The target is the L25 domain-containing large ribosomal subunit protein bL25 from Eubacteriales.

Target sequence: MINVLHRDSSKKTKFVRDKGFIPAVIYGRQLEKSIPIEIYKTDFKRFLENNPSNRFVDLSLDGDVKKCLITDVQIDGVRDCILHIDFRLVE

Starting nanobody binder, numbered sequentially: EVKLVESGGGLVQPGGSLRLSCAASGSTSSIVIMGWYRQTPGKQRDLVADILRHGFAKYGDSVKGRFTISRDNTKNTVYLQMNSLKPEDTAVYYCYGNTRSDEDYWGQGTQVTVSS

Folding the sequences together gives this model.
């Protein structure tokens, strides 16, 4: 399970990354609107290291746990850093 | 709408290799999962392998280490390299796609027969 924070989508994503977070979004048919979020980079990297074949992740937002499929990971191939993540809400 | 077209099936001897291809057309930018299922008569379709747009391949237990899935997003094509084929791999192989909106699409299927 990873704790995530709401993200102000009006701010540049570079600002989010400079603070050590990865900008992301939760989307799905269950949601009226997608939810901009940010994830602490070391938490997501630790999750991947411990769960290398798992495509699902539990995200805790505002105390609510959302099961999500990792549907896209946008990577800067030059710097080997994650630029953005798409999460599709499963439940 | 998405359309999936398989190719590469056929007859091969045990221990041999085949490479399946599946080309997607239509709303291909919406496809987040591509992969392969297989079906033998009297059984349900079983996952062979699938792969997300940027990695995270998943394999069925019976094919791990023998089959490799890969995806070329610029060609909207998924490939299944099948090595060390066994008679038990004989089946109809279906290309599978799942979209961002969680809609499933299937190809028509291609027969793979492993027999001496």
């Amino acid at each position: 399970m990873i704790n995530v924070l709401h993200r102000d989508s009006s701010k540049k994503t570079k600002f989010v990354r400079d603070k050590g977070f990865i900008p992301a979004v939760i989307y799905g048919r269950q949601l009226e609107k997608s939810i901009p979020i940010e994830i602490y980079k070391t938490d997501f990297k630790r999750f991947l290291e411990n769960n290398p074949s798992n495509r699902f992740v539990d995200l805790s937002l505002d105390g609510d746990v959302k099961k999500c499929l990792i549907t896209d990971v946008q990577i800067d191939g030059v710097r080997d850093c994650i630029l953005h993540i798409d999460f599709r809400l499963v439940e | 709408e998405v359309k999936l077209v398989e190719s590469g099936g056929g007859l091969v001897q045990p221990g041999g290799s085949l490479r399946l291809s599946c080309a997607a057309s239509g709303s291909t930018s919406s496809i987040v999962i591509m992969g392969w299922y297989r079906q033998t008569p009297g059984k349900q379709r079983d996952l062979v392998a699938d792969i997300l747009r940027h990695g995270f391949a998943k394999y069925g237990d019976s094919v791990k280490g023998r089959f490799t899935i890969s995806r070329d997003n610029t060609k909207n094509t998924v490939y299944l390299q099948m090595n060390s084929l066994k008679p038990e791999d004989t089946a109809v192989y279906y290309c599978y796609g799942n979209t961002r909106s969680d809609e499933d699409y299937w190809g028509q299927g291609t027969q793979v027969t492993v027999s001496s």

All structures and binding outcomes here are computed predictions, not experimental measurements.

## Step 1: Position 32

What does Val32Thr, in the binder's CDR1, do to the starting design?

Result: The variant is superior by the score and becomes the working design. Val32 packs against target Thr71, which the more polar threonine only grazes. Binder Leu52, His54 and Phe56 gain packing on target Thr71, Gln74 and Val73 respectively, while binder Arg100 loses a backbone hydrogen bond to target Arg88. The benefit may therefore be indirect.

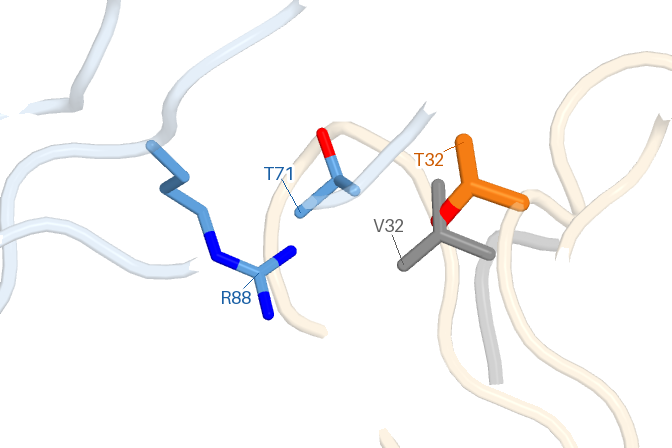
Val32Thr with target Thr71 and Arg88, showing the old side chain in gray, the new in orange and target residues in blue. Each close-up shows one of several predicted models, with close polar atoms joined by dashes; the text goes by what most predictions agree on, which may be fewer bonds.

## Step 2: Position 56

How does Phe56Met fare in CDR2?

Result: By the score it is far inferior, and Phe56 stays. The ring packs on target Leu48 and Val73, and the residue makes a backbone hydrogen bond to target Arg55. Methionine yields no reliable pose; though hydrophobic, it may be too flexible here.

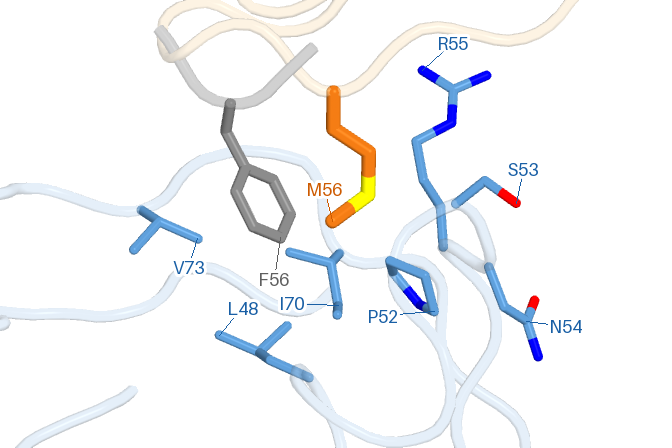
Phe56Met with target Leu48, Arg55 and Val73.

## Step 3: Positions 56 and 99

What follows from Phe56Glu together with Thr99Ile in CDR3?

Result: The pair scores as far inferior and is dropped. No dependable pose emerges. Glutamate would bring charge to the hydrophobic patch at target Leu48 and Val73, while isoleucine might disturb Thr99's backbone hydrogen bond to target Arg88. Either could be responsible.

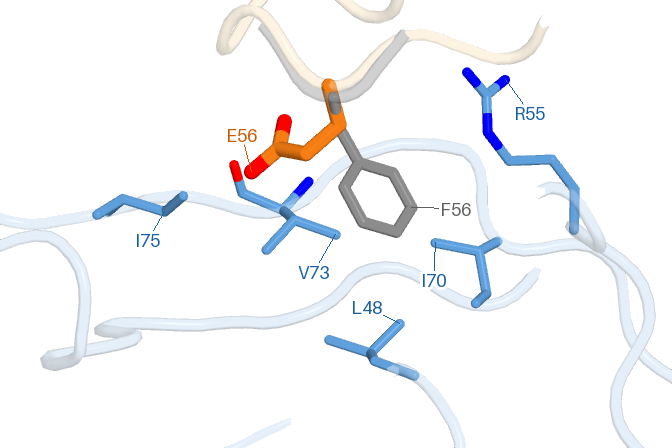
Phe56Glu laid onto the earlier pose, with target Leu48 and Val73.

## Step 4: Positions 100 and 102

How does CDR3 respond to Arg100Gln and Asp102Leu?

Result: The score falls to a far inferior level, so neither is kept. In the working design, Arg100 packs on target Tyr27 and forms a salt bridge with target Asp86, while Asp102 forms another with target Arg88. Removing both charges may explain why the variant cannot be placed confidently.

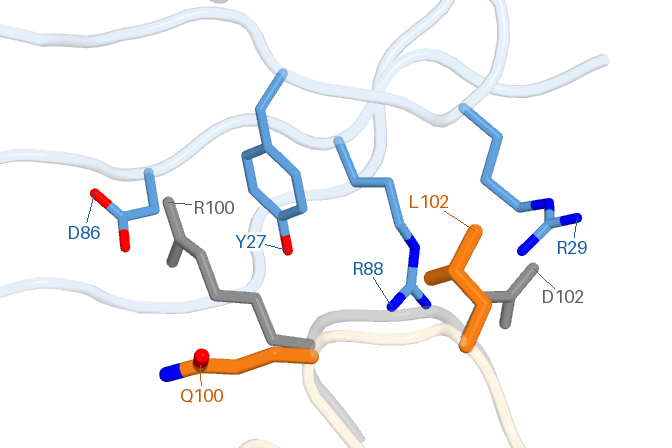
Arg100Gln and Asp102Leu laid onto the earlier pose, with target Tyr27, Asp86 and Arg88.

## Step 5: Position 102

What about Asp102Asn alone?

Result: This mutation is superior by the score and joins the working design. Asparagine still packs on target Arg88, trading the salt bridge for a hydrogen bond. A neutral amide of similar shape apparently serves this arginine well without a negative charge.

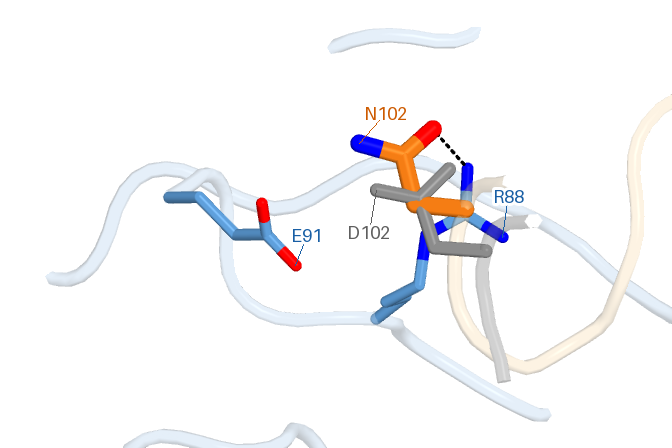
Asp102Asn with target Arg88 and Glu91.

## Step 6: Positions 99 and 100

What happens with Thr99Tyr and Arg100Leu, neighbors in CDR3?

Result: Far inferior by the score, they are discarded. Both original residues make backbone hydrogen bonds to target Arg88, and Arg100 rests on target Tyr27. The variant has no trustworthy pose, perhaps because a bulky ring and a shorter, uncharged side chain unsettle the loop.

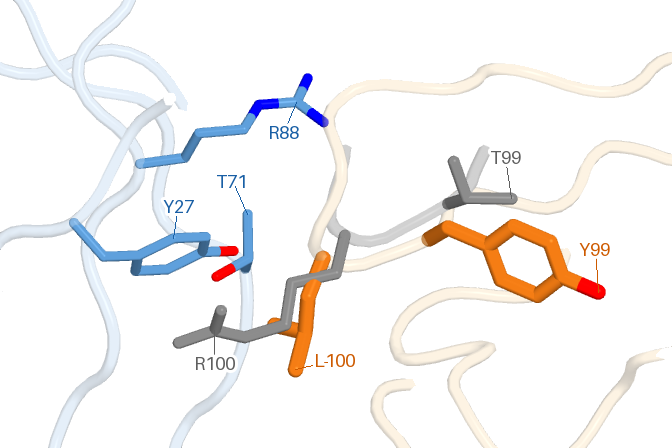
Thr99Tyr and Arg100Leu with target Tyr27, Thr71 and Arg88.

## Step 7: Positions 56 and 58

How do Phe56Val and Lys58Arg fare together in CDR2?

Result: The score rates the pair superior, and both are carried forward. Val56 retains the backbone hydrogen bond to target Arg55 and the packing on Val73, exchanging target Leu48 for Ile75. Arg58, like lysine, lies against target Ser53 and Arg55, still placing two positive charges close together. Compact valine may suit the hydrophobic strand residues, but its effect is not isolated.

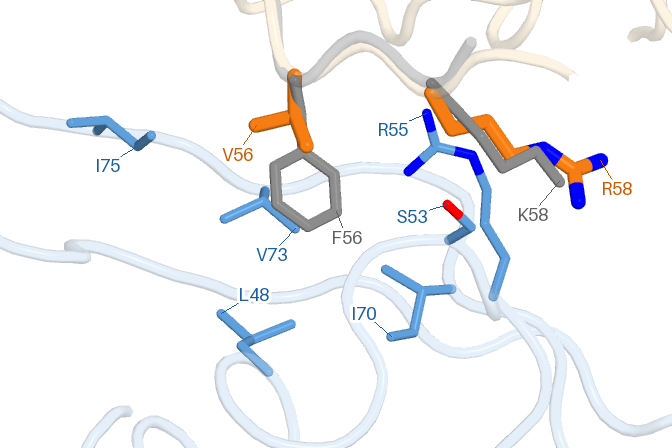
Phe56Val and Lys58Arg with target Ser53, Arg55, Val73 and Ile75.

## Step 8: Positions 32 and 100

What comes of Thr32Val combined with Arg100Met?

Result: The combination is far inferior by the score and is set aside. No reliable pose is found. Thr32 only brushes target Thr71, whereas Arg100 holds target Tyr27 and Asp86. Methionine cannot form the salt bridge, making it the likelier cause.

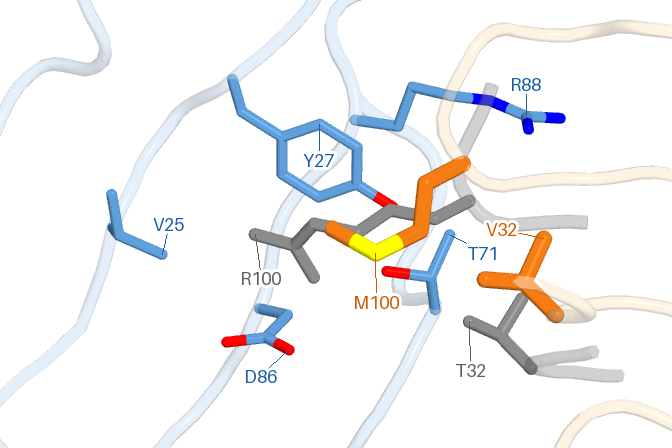
Thr32Val and Arg100Met with target Tyr27, Thr71 and Asp86.

## Step 9: Positions 54 and 102

What do His54Asn in CDR2 and Asn102Leu in CDR3 bring?

Result: They give a far inferior score and are not retained. His54 hydrogen-bonds to target Asp72 and packs on Gln74, while Asn102 hydrogen-bonds to target Arg88. Leucine's side chain cannot make that bond, and asparagine may not reach as histidine does. Without a credible pose, both explanations remain open.

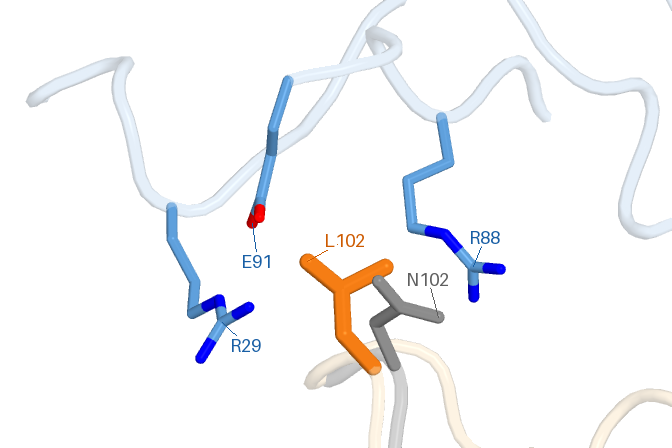
Asn102Leu laid onto the earlier pose, with target Arg29, Arg88 and Glu91.

## Step 10: Positions 52 and 100

How does the binder take Leu52Gln in CDR2 with Arg100Ile?

Result: The variant ranks far inferior by the score and is dropped. Leu52 ordinarily packs on target Arg55, Thr71 and Asp72, and Arg100 engages target Tyr27 and Asp86. Now the pose changes: Gln52 hydrogen-bonds to the backbone of target Lys19, and Ile100 skims target Lys41. These contacts apparently substitute poorly for the originals.

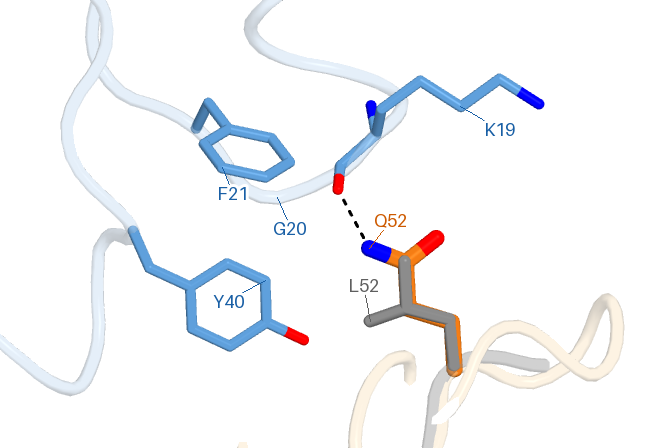
Leu52Gln with the old binder laid onto the new pose, near target Lys19, Phe21 and Tyr40.

## Step 11: Position 100

What does Arg100Gln do by itself?

Result: By the score it is far inferior, so arginine stays. Glutamine loses the salt bridge to target Asp86 and only grazes target Tyr27 and Arg88. This single mutation suggests that arginine's charge and reach matter, consistent with the earlier paired replacements.

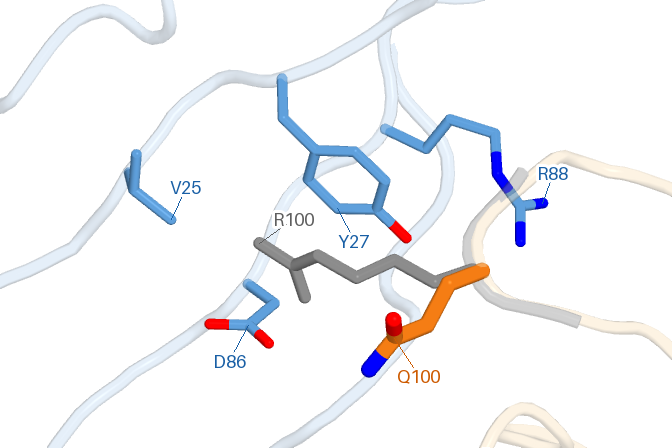
Arg100Gln with target Tyr27, Asp86 and Arg88.

## Step 12: Position 53

What is the effect of Arg53Asn in CDR2?

Result: It is inferior by the score and is not kept. Either residue makes only marginal contact with target Asp72. Binder Ser101 gains a backbone hydrogen bond to target Arg29, while binder Arg58 loses packing on target Ser53. The contacts offer no clear explanation, though arginine may attract Asp72 from a distance.

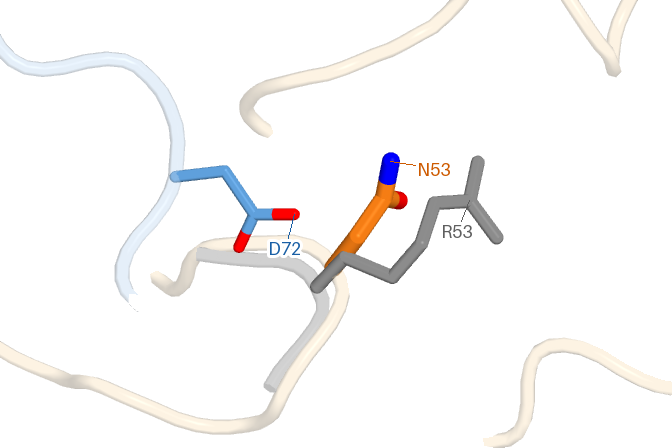
Arg53Asn with target Asp72.

## Step 13: Positions 52 and 58

Where do Leu52Tyr and Arg58Ser lead?

Result: The score marks them far inferior, leaving the working design unchanged. The pose becomes uncertain. Tyrosine may crowd Leu52's seat against target Arg55, Thr71 and Asp72, while small serine may forfeit Arg58's packing on target Ser53 and Arg55.

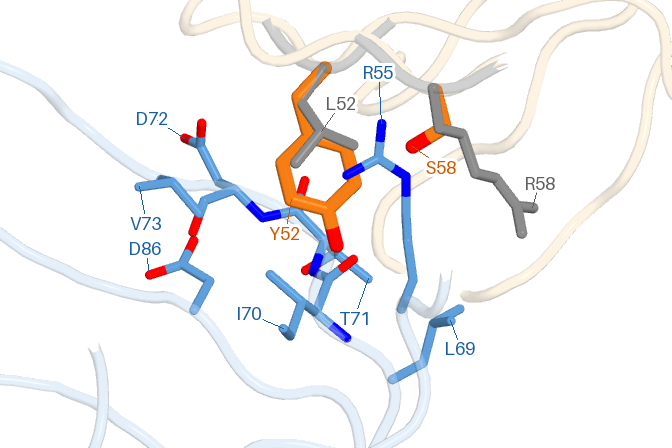
Leu52Tyr and Arg58Ser laid onto the earlier pose, with target Arg55, Thr71 and Asp72.

## Step 14: Positions 50 and 102

What happens when Asp50Ser in CDR2 accompanies Asn102His?

Result: This variant is far inferior by the score and goes no further. Serine cannot reproduce Asp50's salt bridge to target Arg55, and histidine may fit target Arg88 less well than asparagine. With no convincing pose, neither can be singled out.

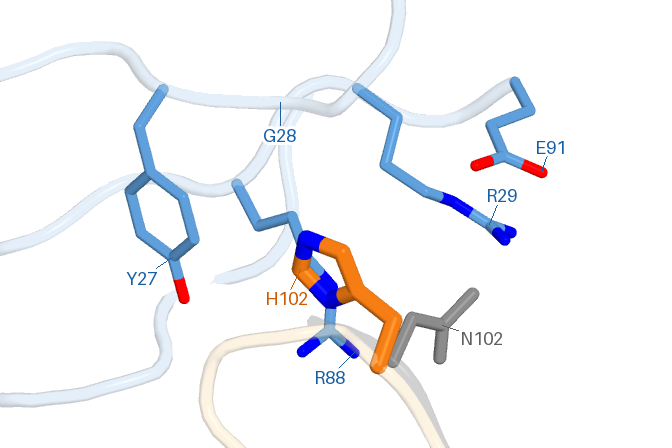
Asn102His laid onto the earlier pose, with target Tyr27, Arg29 and Arg88.

## Step 15: Positions 51 and 102

How do Ile51Leu in CDR2 and Asn102Thr perform?

Result: Their score is far inferior, and both are discarded. No dependable pose results. Ile51 hardly meets target Arg55, though it may support the binder's fold. Threonine, shorter than asparagine, may miss the hydrogen bond to target Arg88.

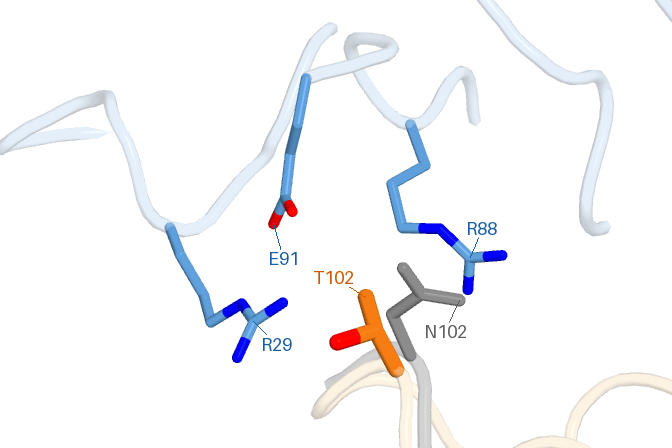
Asn102Thr laid onto the earlier pose, with target Arg29, Arg88 and Glu91.

## Step 16: Positions 58 and 98

What follows from Arg58Phe with Asn98Ser in CDR3?

Result: The pair proves far inferior by the score and is dropped. Phe58 removes the like-charge pairing with target Arg55 and extends packing to target Leu48 and Asn54, but Ser98 loses asparagine's hydrogen bond to target Arg88. Binder Asp50 gains packing on target Arg55, and binder Arg100 a backbone hydrogen bond to target Tyr27. Binder Leu52 loses its packing on Arg55, and Val56 its backbone bond there. Either mutation could drive the decline.

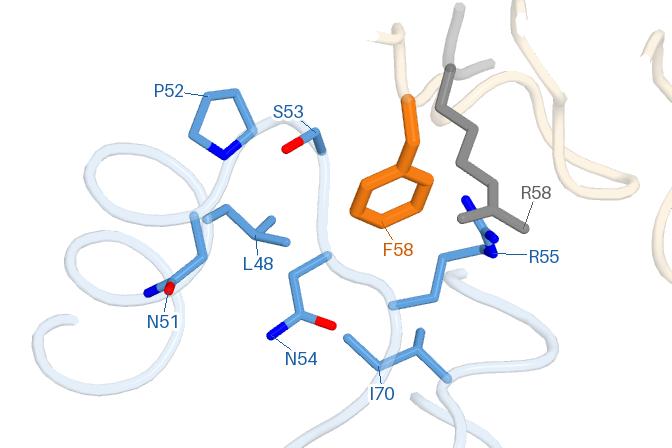
Arg58Phe with target Leu48, Ser53, Asn54 and Arg55.

## Step 17: Positions 52 and 56

What do Leu52Phe and Val56Ile do to CDR2?

Result: They make the design far inferior by the score, so neither stays. Leu52 sits against target Arg55, Thr71 and Asp72, and Val56 against target Val73 and Ile75. Enlarging both may overcrowd this surface, although no reliable pose is available to show it.

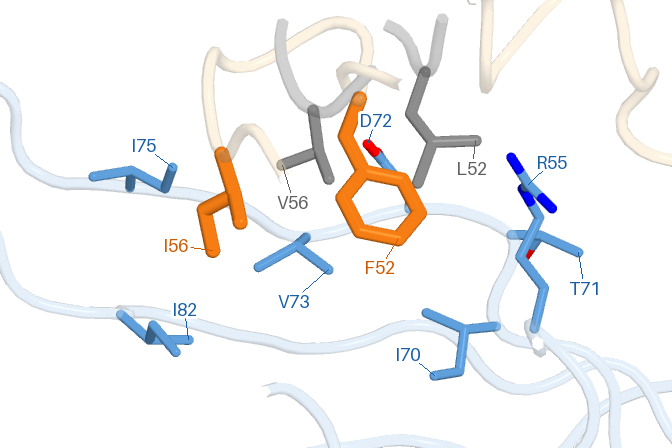
Leu52Phe and Val56Ile laid out near target Thr71, Asp72, Val73 and Ile75.

## Step 18: Positions 32 and 58

How does Thr32Val fare alongside Arg58Phe?

Result: Superior by the score, this variant becomes the working design. Val32 restores packing on target Thr71. Phe58 covers target Leu48, Ser53, Asn54 and Arg55 without arginine's competing charge. Binder Asp50 gains packing on target Arg55, binder Leu52 trades Arg55 for target Ile70, and binder Val56 loses its backbone bond to Arg55. Phe58 makes the same contacts as in step 16, pointing toward Asn98Ser as the problem there, although position 32 also differs.

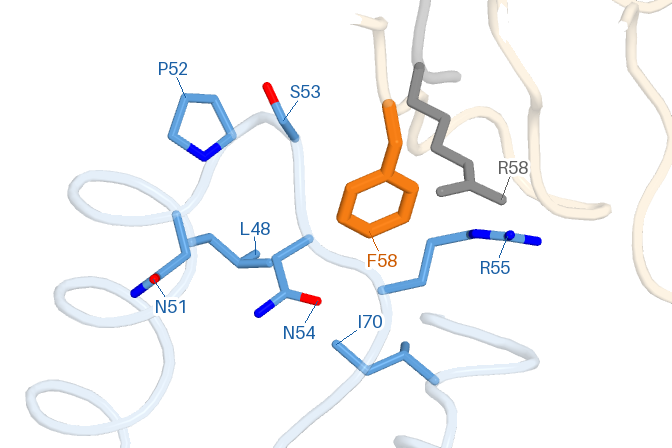
Arg58Phe with target Leu48, Ser53, Asn54 and Arg55.

## The resulting design

The design from step 18 is the best overall, far superior to the start by the score, with a moderately confident predicted interface. It carries Phe56Val, Lys58Phe and Asp102Asn, with position 32 back to valine.

Final sequence: EVKLVESGGGLVQPGGSLRLSCAASGSTSSIVIMGWYRQTPGKQRDLVADILRHGVAFYGDSVKGRFTISRDNTKNTVYLQMNSLKPEDTAVYYCYGNTRSNEDYWGQGTQVTVSS

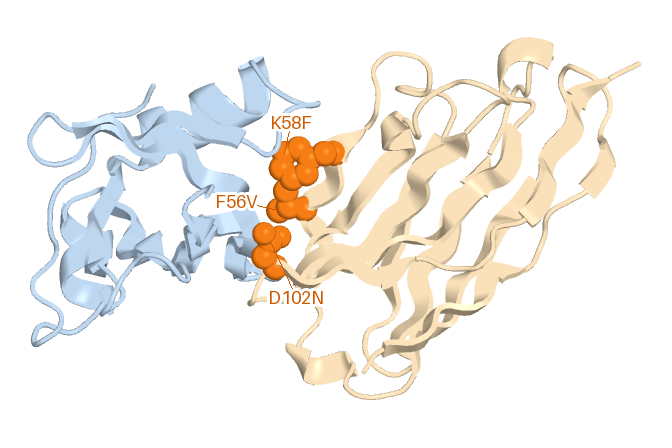
The final complex, with the target in pale blue, the binder in pale orange and side chains that differ from the start as orange spheres.

## What this target wants

Around target Tyr27, Asp86 and Arg88, the predictions favor a polar CDR3. Binder Arg100 has the clearest support, supplying both packing and a salt bridge. Asn98 and Asn102 offer hydrogen bonds to Arg88, as does Thr99 through its backbone.

Along the target strand from Leu69 to Ile75, they favor modest hydrophobic side chains at binder positions 32, 33, 52 and 56, although threonine also serves at 32. Binder His54 hydrogen-bonds to target Asp72, with Arg53 preferred over asparagine nearby. At target Leu48 and the loop from Ser53 to Arg55, the favored arrangement is an aromatic ring at binder position 58, with binder Asp50 and Tyr37 providing polar partners for Arg55.

The predictions most directly disfavor glutamine at binder position 100 and methionine at 56. Evidence from paired mutations, which is less certain, also argues against hydrophobic replacements at 100 or 102, aromatic rings at 52, and serine at 50 or 98.